Student: A methionine sits amid the helical site on this target, an F-BAR domain-containing protein from jawed vertebrates, with nonpolar side chains beside it and charged ones around it.

The target sequence is: MATAPQRLDCLQAVASFPQIRAQLVEQQKCLEQQTEMRVQLLQDLQDFFRKKAEIETEYSRNLEKLAERFMAKTRSTKDHQQFKKDQNLLSPVNCWYLLLNQVRRESKDHATLSDIYLNNVIMRFMQISEDSTRMFKKVALVTTFPAAS

The starting minibinder, of 75 residues, is: GPEPSEEGREFARLARYILALLRQLGPSDPEYREIAERTAELFEELQEIAEESGSPDAELFGRFARAFRRAAERA

Predicted starting complex, target first:
């Protein structure tokens, strides 16, 4: 293997347009690979947050069903208790209603979180992915221009 | 000022490579002006995309676009 400094100087001095074109093609290929890896990661992130949104929606639905079931049961008991109505806000029945209403609030929060994933987070990743693809396509057009002349 | 993204750094590497190749060619080479003009146009288009997206790379791409325009004017 020749490691002489004069050989390195000769290589620099004799760089030709075909050698320069080959180097540009290699840099374009590297950029293409980086773009493909980035786009794949962004697809995985979209898939992940779609799944997370499904989980949050299912949890929200289950909390709503739970609260509704026991609200309905308590309303039946409440009709019976109207004879004995007690205005004490700290009564066990009123505390029970407070707990059931808290479960409904929690259900709504998880539905909102699912909407944020689907409408904000995923849409941002899609936009970034499209922009990255557009940028690479512009590079591909430019690096072929010197070859066509 | 904003730090360029990883993607912006990839394009900056390409730009620096093209600048190095222009130095090897020299402004009297018949291809020098064409390469400089095409590369300036590329970075102007990248700057537009970055601005539309709110990307931190817009200023970086603008600087490269102006550098390649100045190189083309010297040819």
């Amino acid at each position: 293997m020749a490691t002489a400094p004069q050989r390195l100087d000769c290589l620099q001095a004799v760089a030709s347009f075909p050698q320069i074109r080959a180097q540009l093609v290699e840099q374009q290929k590297c950029l293409e690979q980086q773009t493909e890896m980035r786009v794949q990661l962004l697809q995985d992130l979209q898939d992940f947050f779609r799944k997370k949104a499904e989980i949050e929606t299912e949890y929200s639905r289950n909390l709503e069903k739970l609260a509704e079931r026991f609200m309905a049961k308590t309303r039946s008991t409440k009709d019976h208790q109207q004879f004995k109505k007690d205005q004490n806000l700290l009564s066990p029945v009123n505390c029970w209603y407070l707990l059931l209403n808290q479960v409904r609030r929690e259900s709504k929060d998880h539905a909102t979180l699912s909407d944020i994933y689907l409408n904000n987070v995923i849409m941002r990743f899609m936009q970034i992915s499209e922009d990255s693809t557009r940028m690479f396509k512009k590079v591909a057009l430019v690096t072929t221009f010197p070859a066509a002349s | 000022g904003p730090e360029p993204s990883e993607e912006g750094r990839e394009f900056a590497r390409l730009a620096r490579y093209i600048l190095a190749l222009l130095r090897q060619l020299g402004p009297s080479d018949p291809e020098y002006r064409e390469i400089a003009e095409r590369t300036a146009e590329l970075f102007e288009e990248l700057q537009e995309i970055a601005e539309e997206s709110g990307s931190p790379d817009a200023e970086l791409f603008g600087r490269f676009a102006r550098a390649f325009r100045r190189a083309a004017e010297r040819a």

How do they meet?

Tutor: That methionine is Met135, and binder residues from three helices gather on it: Phe11 from the first, Leu46 and Ile49 from the second, and Phe61 from the third. All the structures and effects we discuss are predictions from a model, untested at the bench.

Student: What happens with binder Glu7 to Ala, in the first helix?

Tutor: Computed binding goes down. Glu7 rests against target Arg38 and Ser132, forming a salt bridge with the former and a hydrogen bond with the latter. Alanine can form neither and only grazes the arginine. A new contact between binder Glu34 and target Pro146 does not compensate.

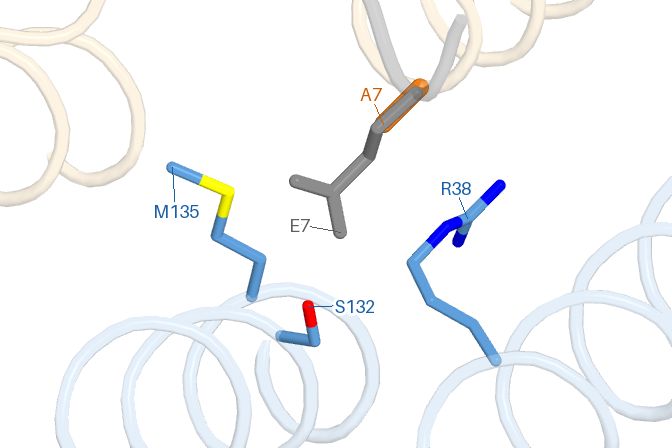
Glu7 to Ala, with the old side chain gray, the new one orange, and target Arg38, Ser132 and Met135 blue. The close-ups each come from a single predicted structure, whose polar contacts are dashed; the description keeps to bonds found in a majority of the models.

Student: And Ile49 to Gln, in the second helix?

Tutor: That is predicted to be very harmful. Ile49 lies against target Asp131, Arg134, Met135 and Lys138, whereas the variant cannot be placed reliably. Even charged residues have nonpolar stretches, which probably suit isoleucine better than a polar amide.

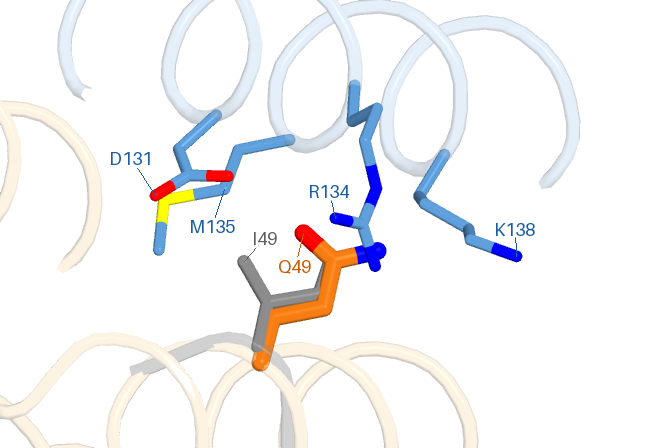
Ile49 to Gln, overlaid on the earlier pose, with target Asp131, Arg134, Met135 and Lys138.

Student: What about nearby Leu46 to Tyr?

Tutor: Computed binding drops sharply. Leu46 touches target Met135, and with tyrosine no dependable arrangement emerges. The large ring may not fit the space leucine occupies.

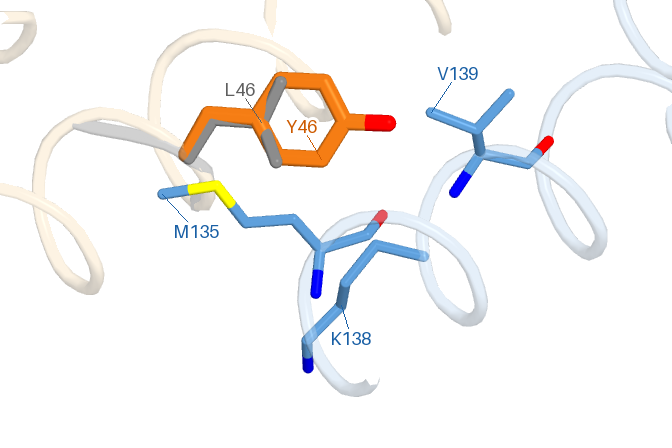
Leu46 to Tyr, overlaid on the earlier pose, with target Met135, Lys138 and Val139.

Student: How does Tyr17 to Gln fare?

Tutor: It is predicted to be harmful. From the first helix, Tyr17 covers target Gln23, Leu24 and Gln27. The variant's placement is uncertain, perhaps because glutamine lacks a broad face to lay across them.

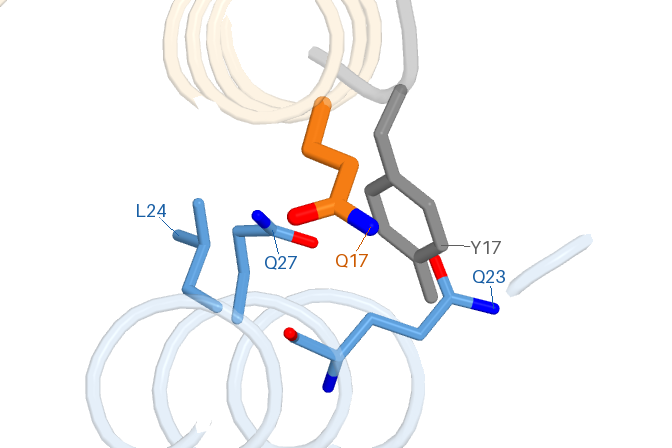
Tyr17 to Gln beside target Gln23, Leu24 and Gln27.

Student: And Glu10 to Met, on the same helix?

Tutor: Computed binding is about unchanged, so Glu10 stays. Methionine keeps the packing on target Leu31 and Gln34 and adds Cys30, but gives up the salt bridge to target Arg38. Some packing elsewhere also disappears, including binder Phe61 on Met135. The gains and losses may cancel.

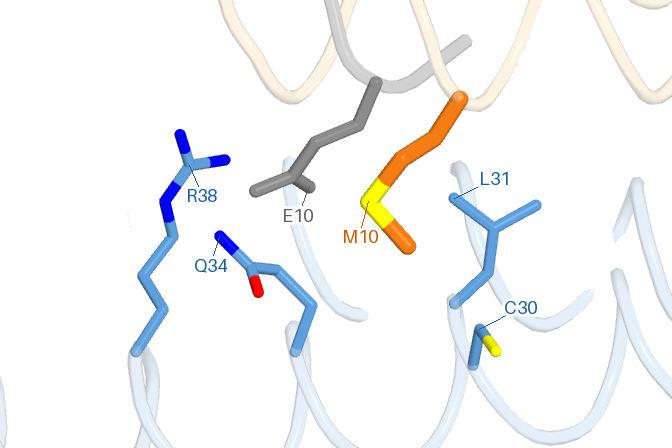
Glu10 to Met beside target Cys30, Leu31, Gln34 and Arg38.

Student: What does Ile49 to Val do?

Tutor: It sends computed binding down. Valine is just one carbon smaller, yet holds none of isoleucine's contacts steadily. The binder shifts, its Glu7 loses the hydrogen bond to target Ser132, and its Glu10 leaves target Gln34. Reach seems to matter here as well as nonpolar character.

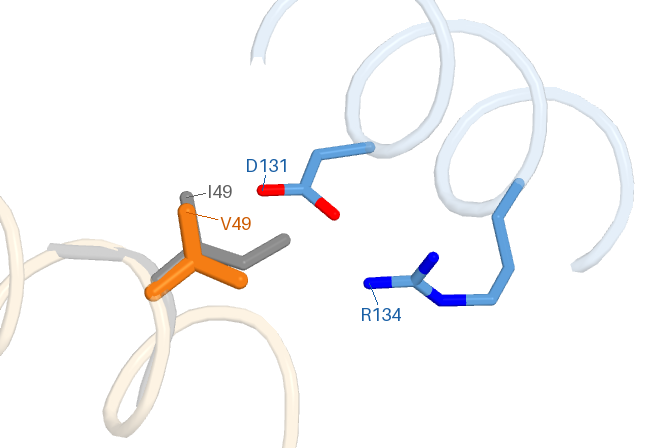
Ile49 to Val, with the old binder overlaid on the new pose, near target Asp131 and Arg134.

Student: What about binder Gln24 to Tyr?

Tutor: The substitution is predicted to be strongly harmful. Gln24, in the first helix, only brushes target Ala15, yet the variant has no convincing placement. So light a contact does not explain the loss.

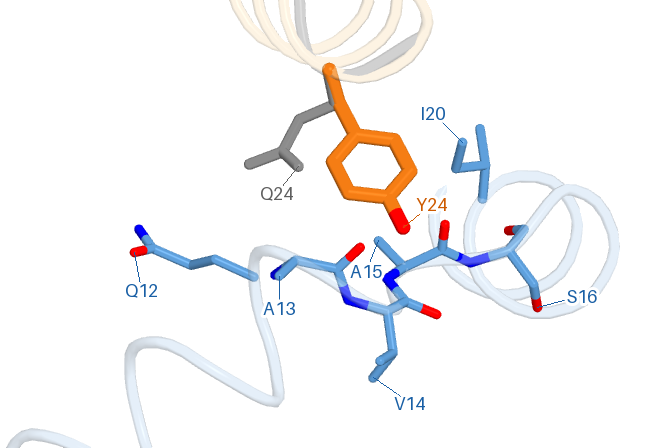
Gln24 to Tyr, overlaid on the earlier pose, near target Val14, Ala15, Ser16 and Ile20.

Student: And Phe61 to Leu, in the third helix?

Tutor: Computed binding falls. The phenylalanine ring reaches target Met135, and with leucine the fit becomes uncertain. Aromatic rings pair well with methionine's sulfur, an interaction that leucine cannot supply and that may matter here.

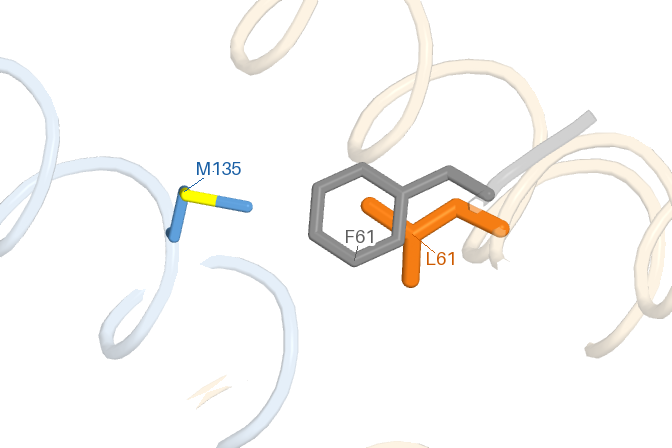
Phe61 to Leu beside target Met135.

Student: How about Glu6 to Asp?

Tutor: This is predicted to be harmless, but brings no gain and is not kept. Glu6, in the first helix, merely skims target Gln34 and Arg38, and aspartate makes no lasting contact. There is apparently little to lose.

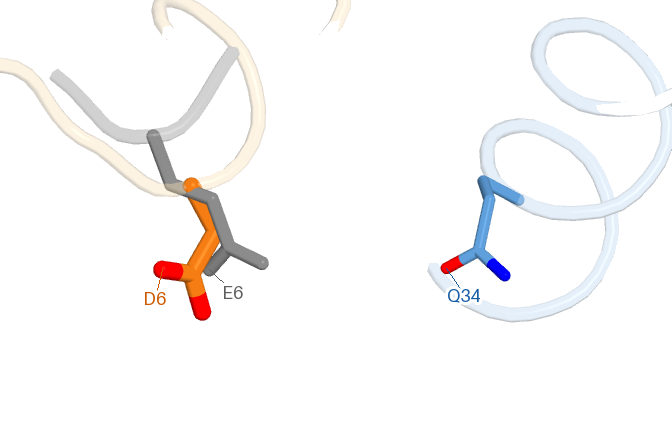
Glu6 to Asp near target Gln34.

Student: What comes of Leu42 to Trp, in the second helix?

Tutor: Computed binding goes down steeply. Leu42 sits against target Lys138, Val139 and Val142, and the model cannot settle on a position for the variant. Tryptophan's double ring probably holds the facing helices apart.

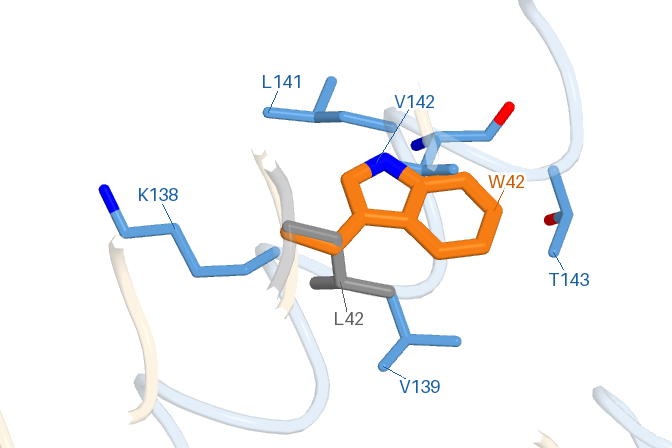
Leu42 to Trp, overlaid on the earlier pose, with target Lys138, Val139 and Val142.

Student: And Ile49 to Thr?

Tutor: That variant is predicted to be harmful. Isoleucine's packing dwindles to a faint touch on target Met135, plausibly because threonine is shorter and more polar. Binder Glu45 picks up a salt bridge to Arg134 and contact with Met135, but Glu7 and Glu10 lose the same contacts as with valine.

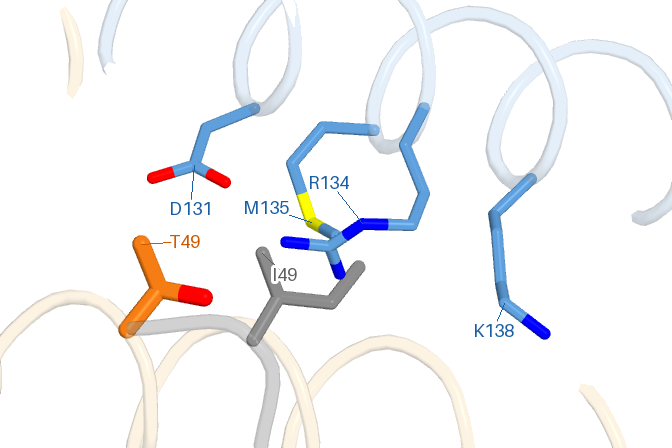
Ile49 to Thr among target Asp131, Arg134, Met135 and Lys138.

Student: What about Leu46 to Met?

Tutor: Computed binding drops a long way. Leucine's contact with target Met135 gives way to an unreliable fit. Methionine is nonpolar too, so this result, together with tyrosine's, suggests a need for leucine's compact, branched shape.

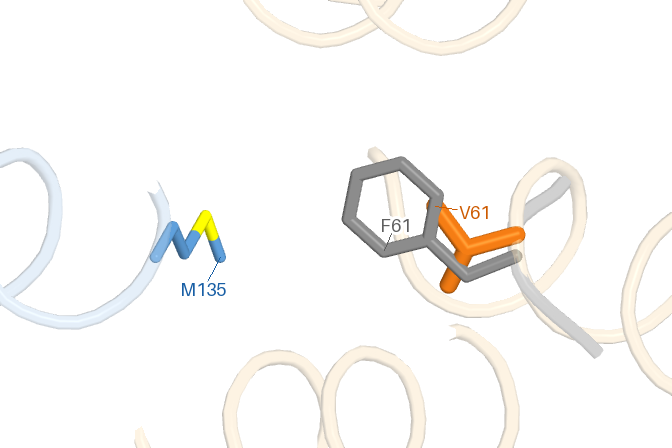
Phe61 to Val, overlaid on the earlier pose, beside target Met135.

Student: And Phe61 to Val, which comes just before Leu46 to Met in the series?

Tutor: It is predicted to be very harmful. The ring that meets target Met135 is gone, and the binder has no trustworthy position. Valine is shorter than leucine and costs more, which suggests that reach counts. Neither this substitution nor Leu46 to Met is kept.

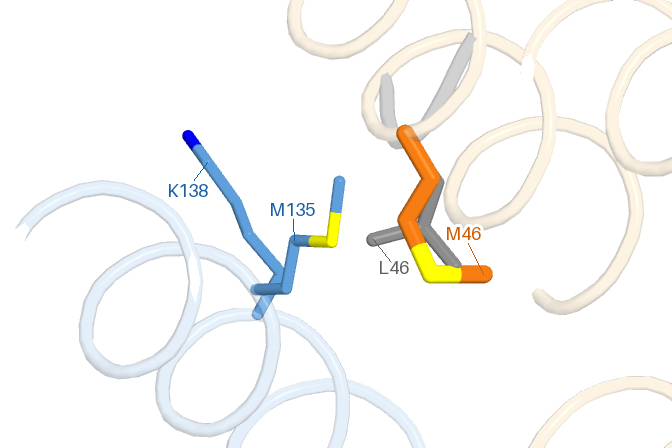
Leu46 to Met, overlaid on the earlier pose, with target Met135 and Lys138.

Student: What happens with the binder's own Arg38 to Val?

Tutor: Computed binding falls heavily. This second-helix arginine donates a hydrogen bond to the backbone of target Leu141 and leans on Val142. Valine's side chain cannot make that bond, which may be why the variant's placement is doubtful.

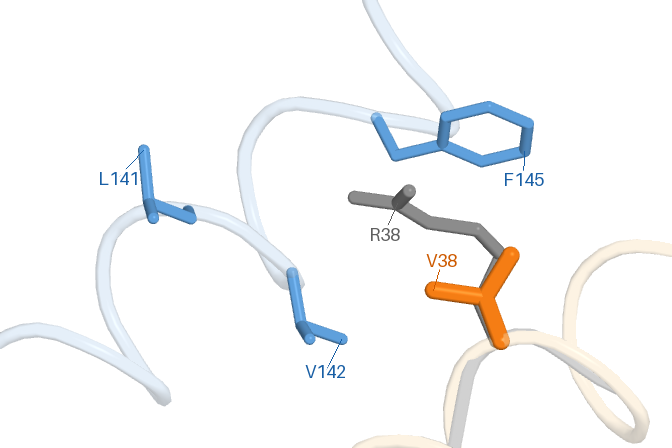
Binder Arg38 to Val, overlaid on the earlier pose, with target Leu141, Val142 and Phe145.

Student: And Glu45 to Asp, on that helix?

Tutor: Computed binding goes up, making this the best design so far, and Asp45 is carried forward. Both acids touch target Lys138 and form a salt bridge with it, while binder Arg38 loses its packing on Val142. A shorter acid might hold the bridge with less freedom to lose, but the contacts alone do not explain the gain.

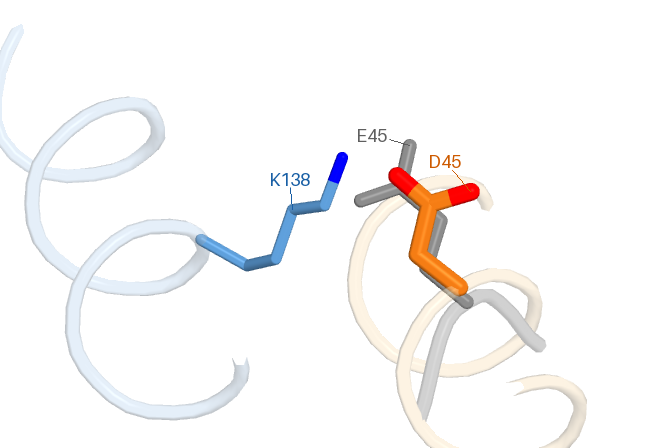
Glu45 to Asp beside target Lys138.

Student: How does binder Gln24 to Phe fare?

Tutor: It is predicted to be severely harmful. In the best design so far, Gln24 rests on target Phe17, and the variant finds no clear seat. Tyrosine fares similarly, so a bulky ring seems unwelcome here.

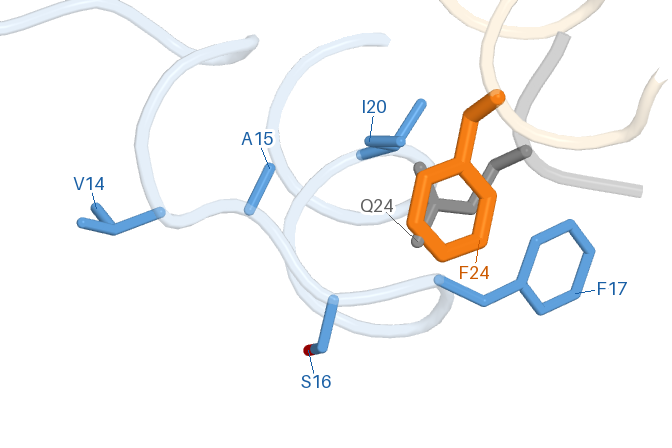
Gln24 to Phe near target Ala15, Ser16, Phe17 and Ile20.

Student: What about Ile49 to Glu?

Tutor: Computed binding goes far down. Isoleucine covers target Asp131, Arg134 and Met135, whereas the variant's position is unresolved. Although Arg134 offers an opposite charge, burying an acid beside Asp131 and Met135 is probably costly.

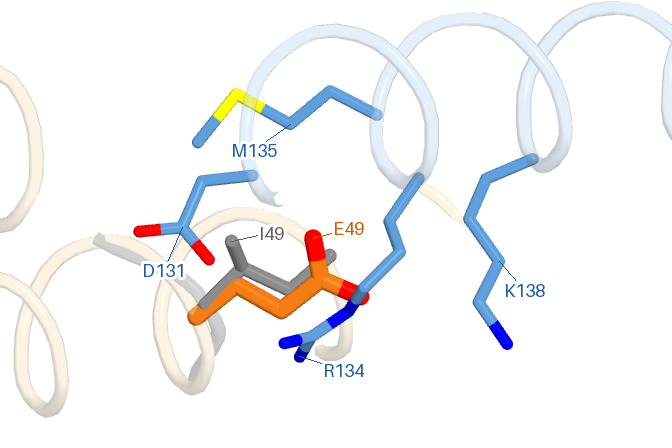
Ile49 to Glu, overlaid on the earlier pose, with target Asp131, Arg134, Met135 and Lys138.

Student: And Leu42 to Ala?

Tutor: This is predicted to be helpful, and Ala42 joins Asp45 in the best design so far. Leucine presses on target Lys138, Val139 and Val142, while alanine hardly reaches Lys138 and Val142. New packing appears elsewhere, however: binder Glu7 on Met135, Phe11 on Phe136 and Leu46 on Val139. A small side chain may let the helices settle closer, which also fits the loss with tryptophan.

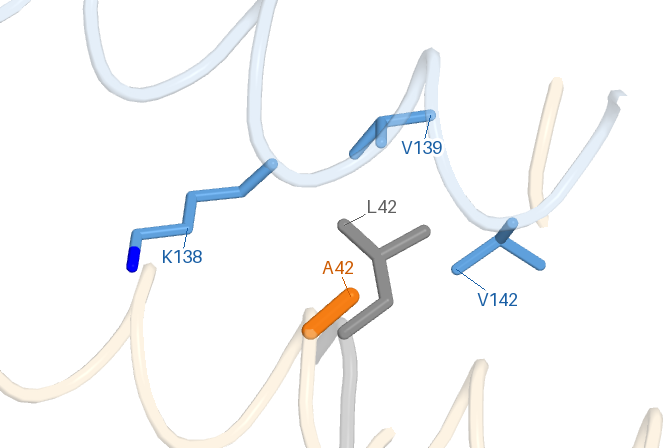
Leu42 to Ala beside target Lys138, Val139 and Val142.

Student: What does Glu10 to Asp do?

Tutor: Computed binding stays about level, so the substitution is not kept. Aspartate retains the salt bridge to target Arg38 and adds one to target Arg7, but stops packing on Gln34. Binder Arg38 and Thr39 also gain contacts with Val142. As with methionine, the contacts change without a clear benefit.

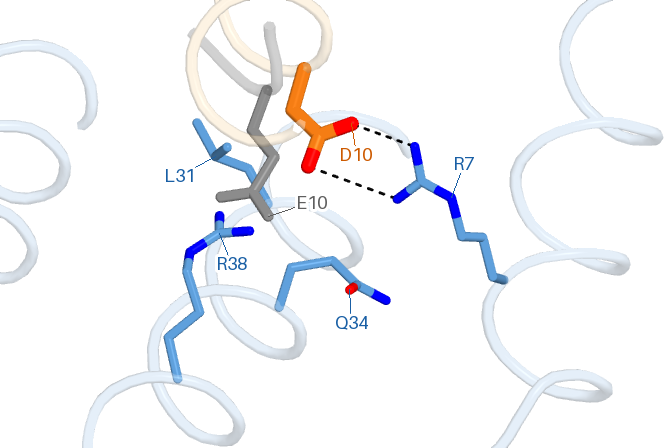
Glu10 to Asp near target Arg7, Leu31, Gln34 and Arg38.

Student: Which design is best overall?

Tutor: The one combining Glu45 to Asp and Leu42 to Ala. Its computed binding is far above the starting design's, and its interface is modelled with confidence.

Its sequence is: GPEPSEEGREFARLARYILALLRQLGPSDPEYREIAERTAEAFEDLQEIAEESGSPDAELFGRFARAFRRAAERA

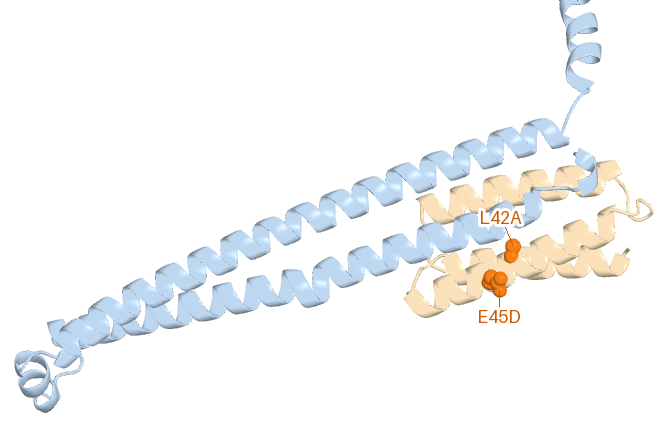
The final complex, with the target pale blue, the binder pale orange, and the changed side chains Ala42 and Asp45 as orange spheres.

Student: So what does this target want from a binder?

Tutor: The predictions favor closely fitted nonpolar side chains around target Met135: leucine at binder position 46, isoleucine at 49 and an aromatic ring at 61. Phe11 also packs there, though no variant probes it. Further along, they favor Tyr17 lying across target Gln23, Leu24 and Gln27.

Among polar contacts, they favor binder Glu7 meeting target Arg38 and Ser132, binder Arg38 reaching the backbone of target Leu141 and Thr144, and the short acid Asp45 pairing with target Lys138. Binder position 42 does best small, while 6 and 10 tolerate the substitutions tried.

They argue against bulky rings at binder positions 24, 42 and 46, methionine at 46, shorter or polar side chains at 49, and trimming the side chains at 7, 17, 38 or 61.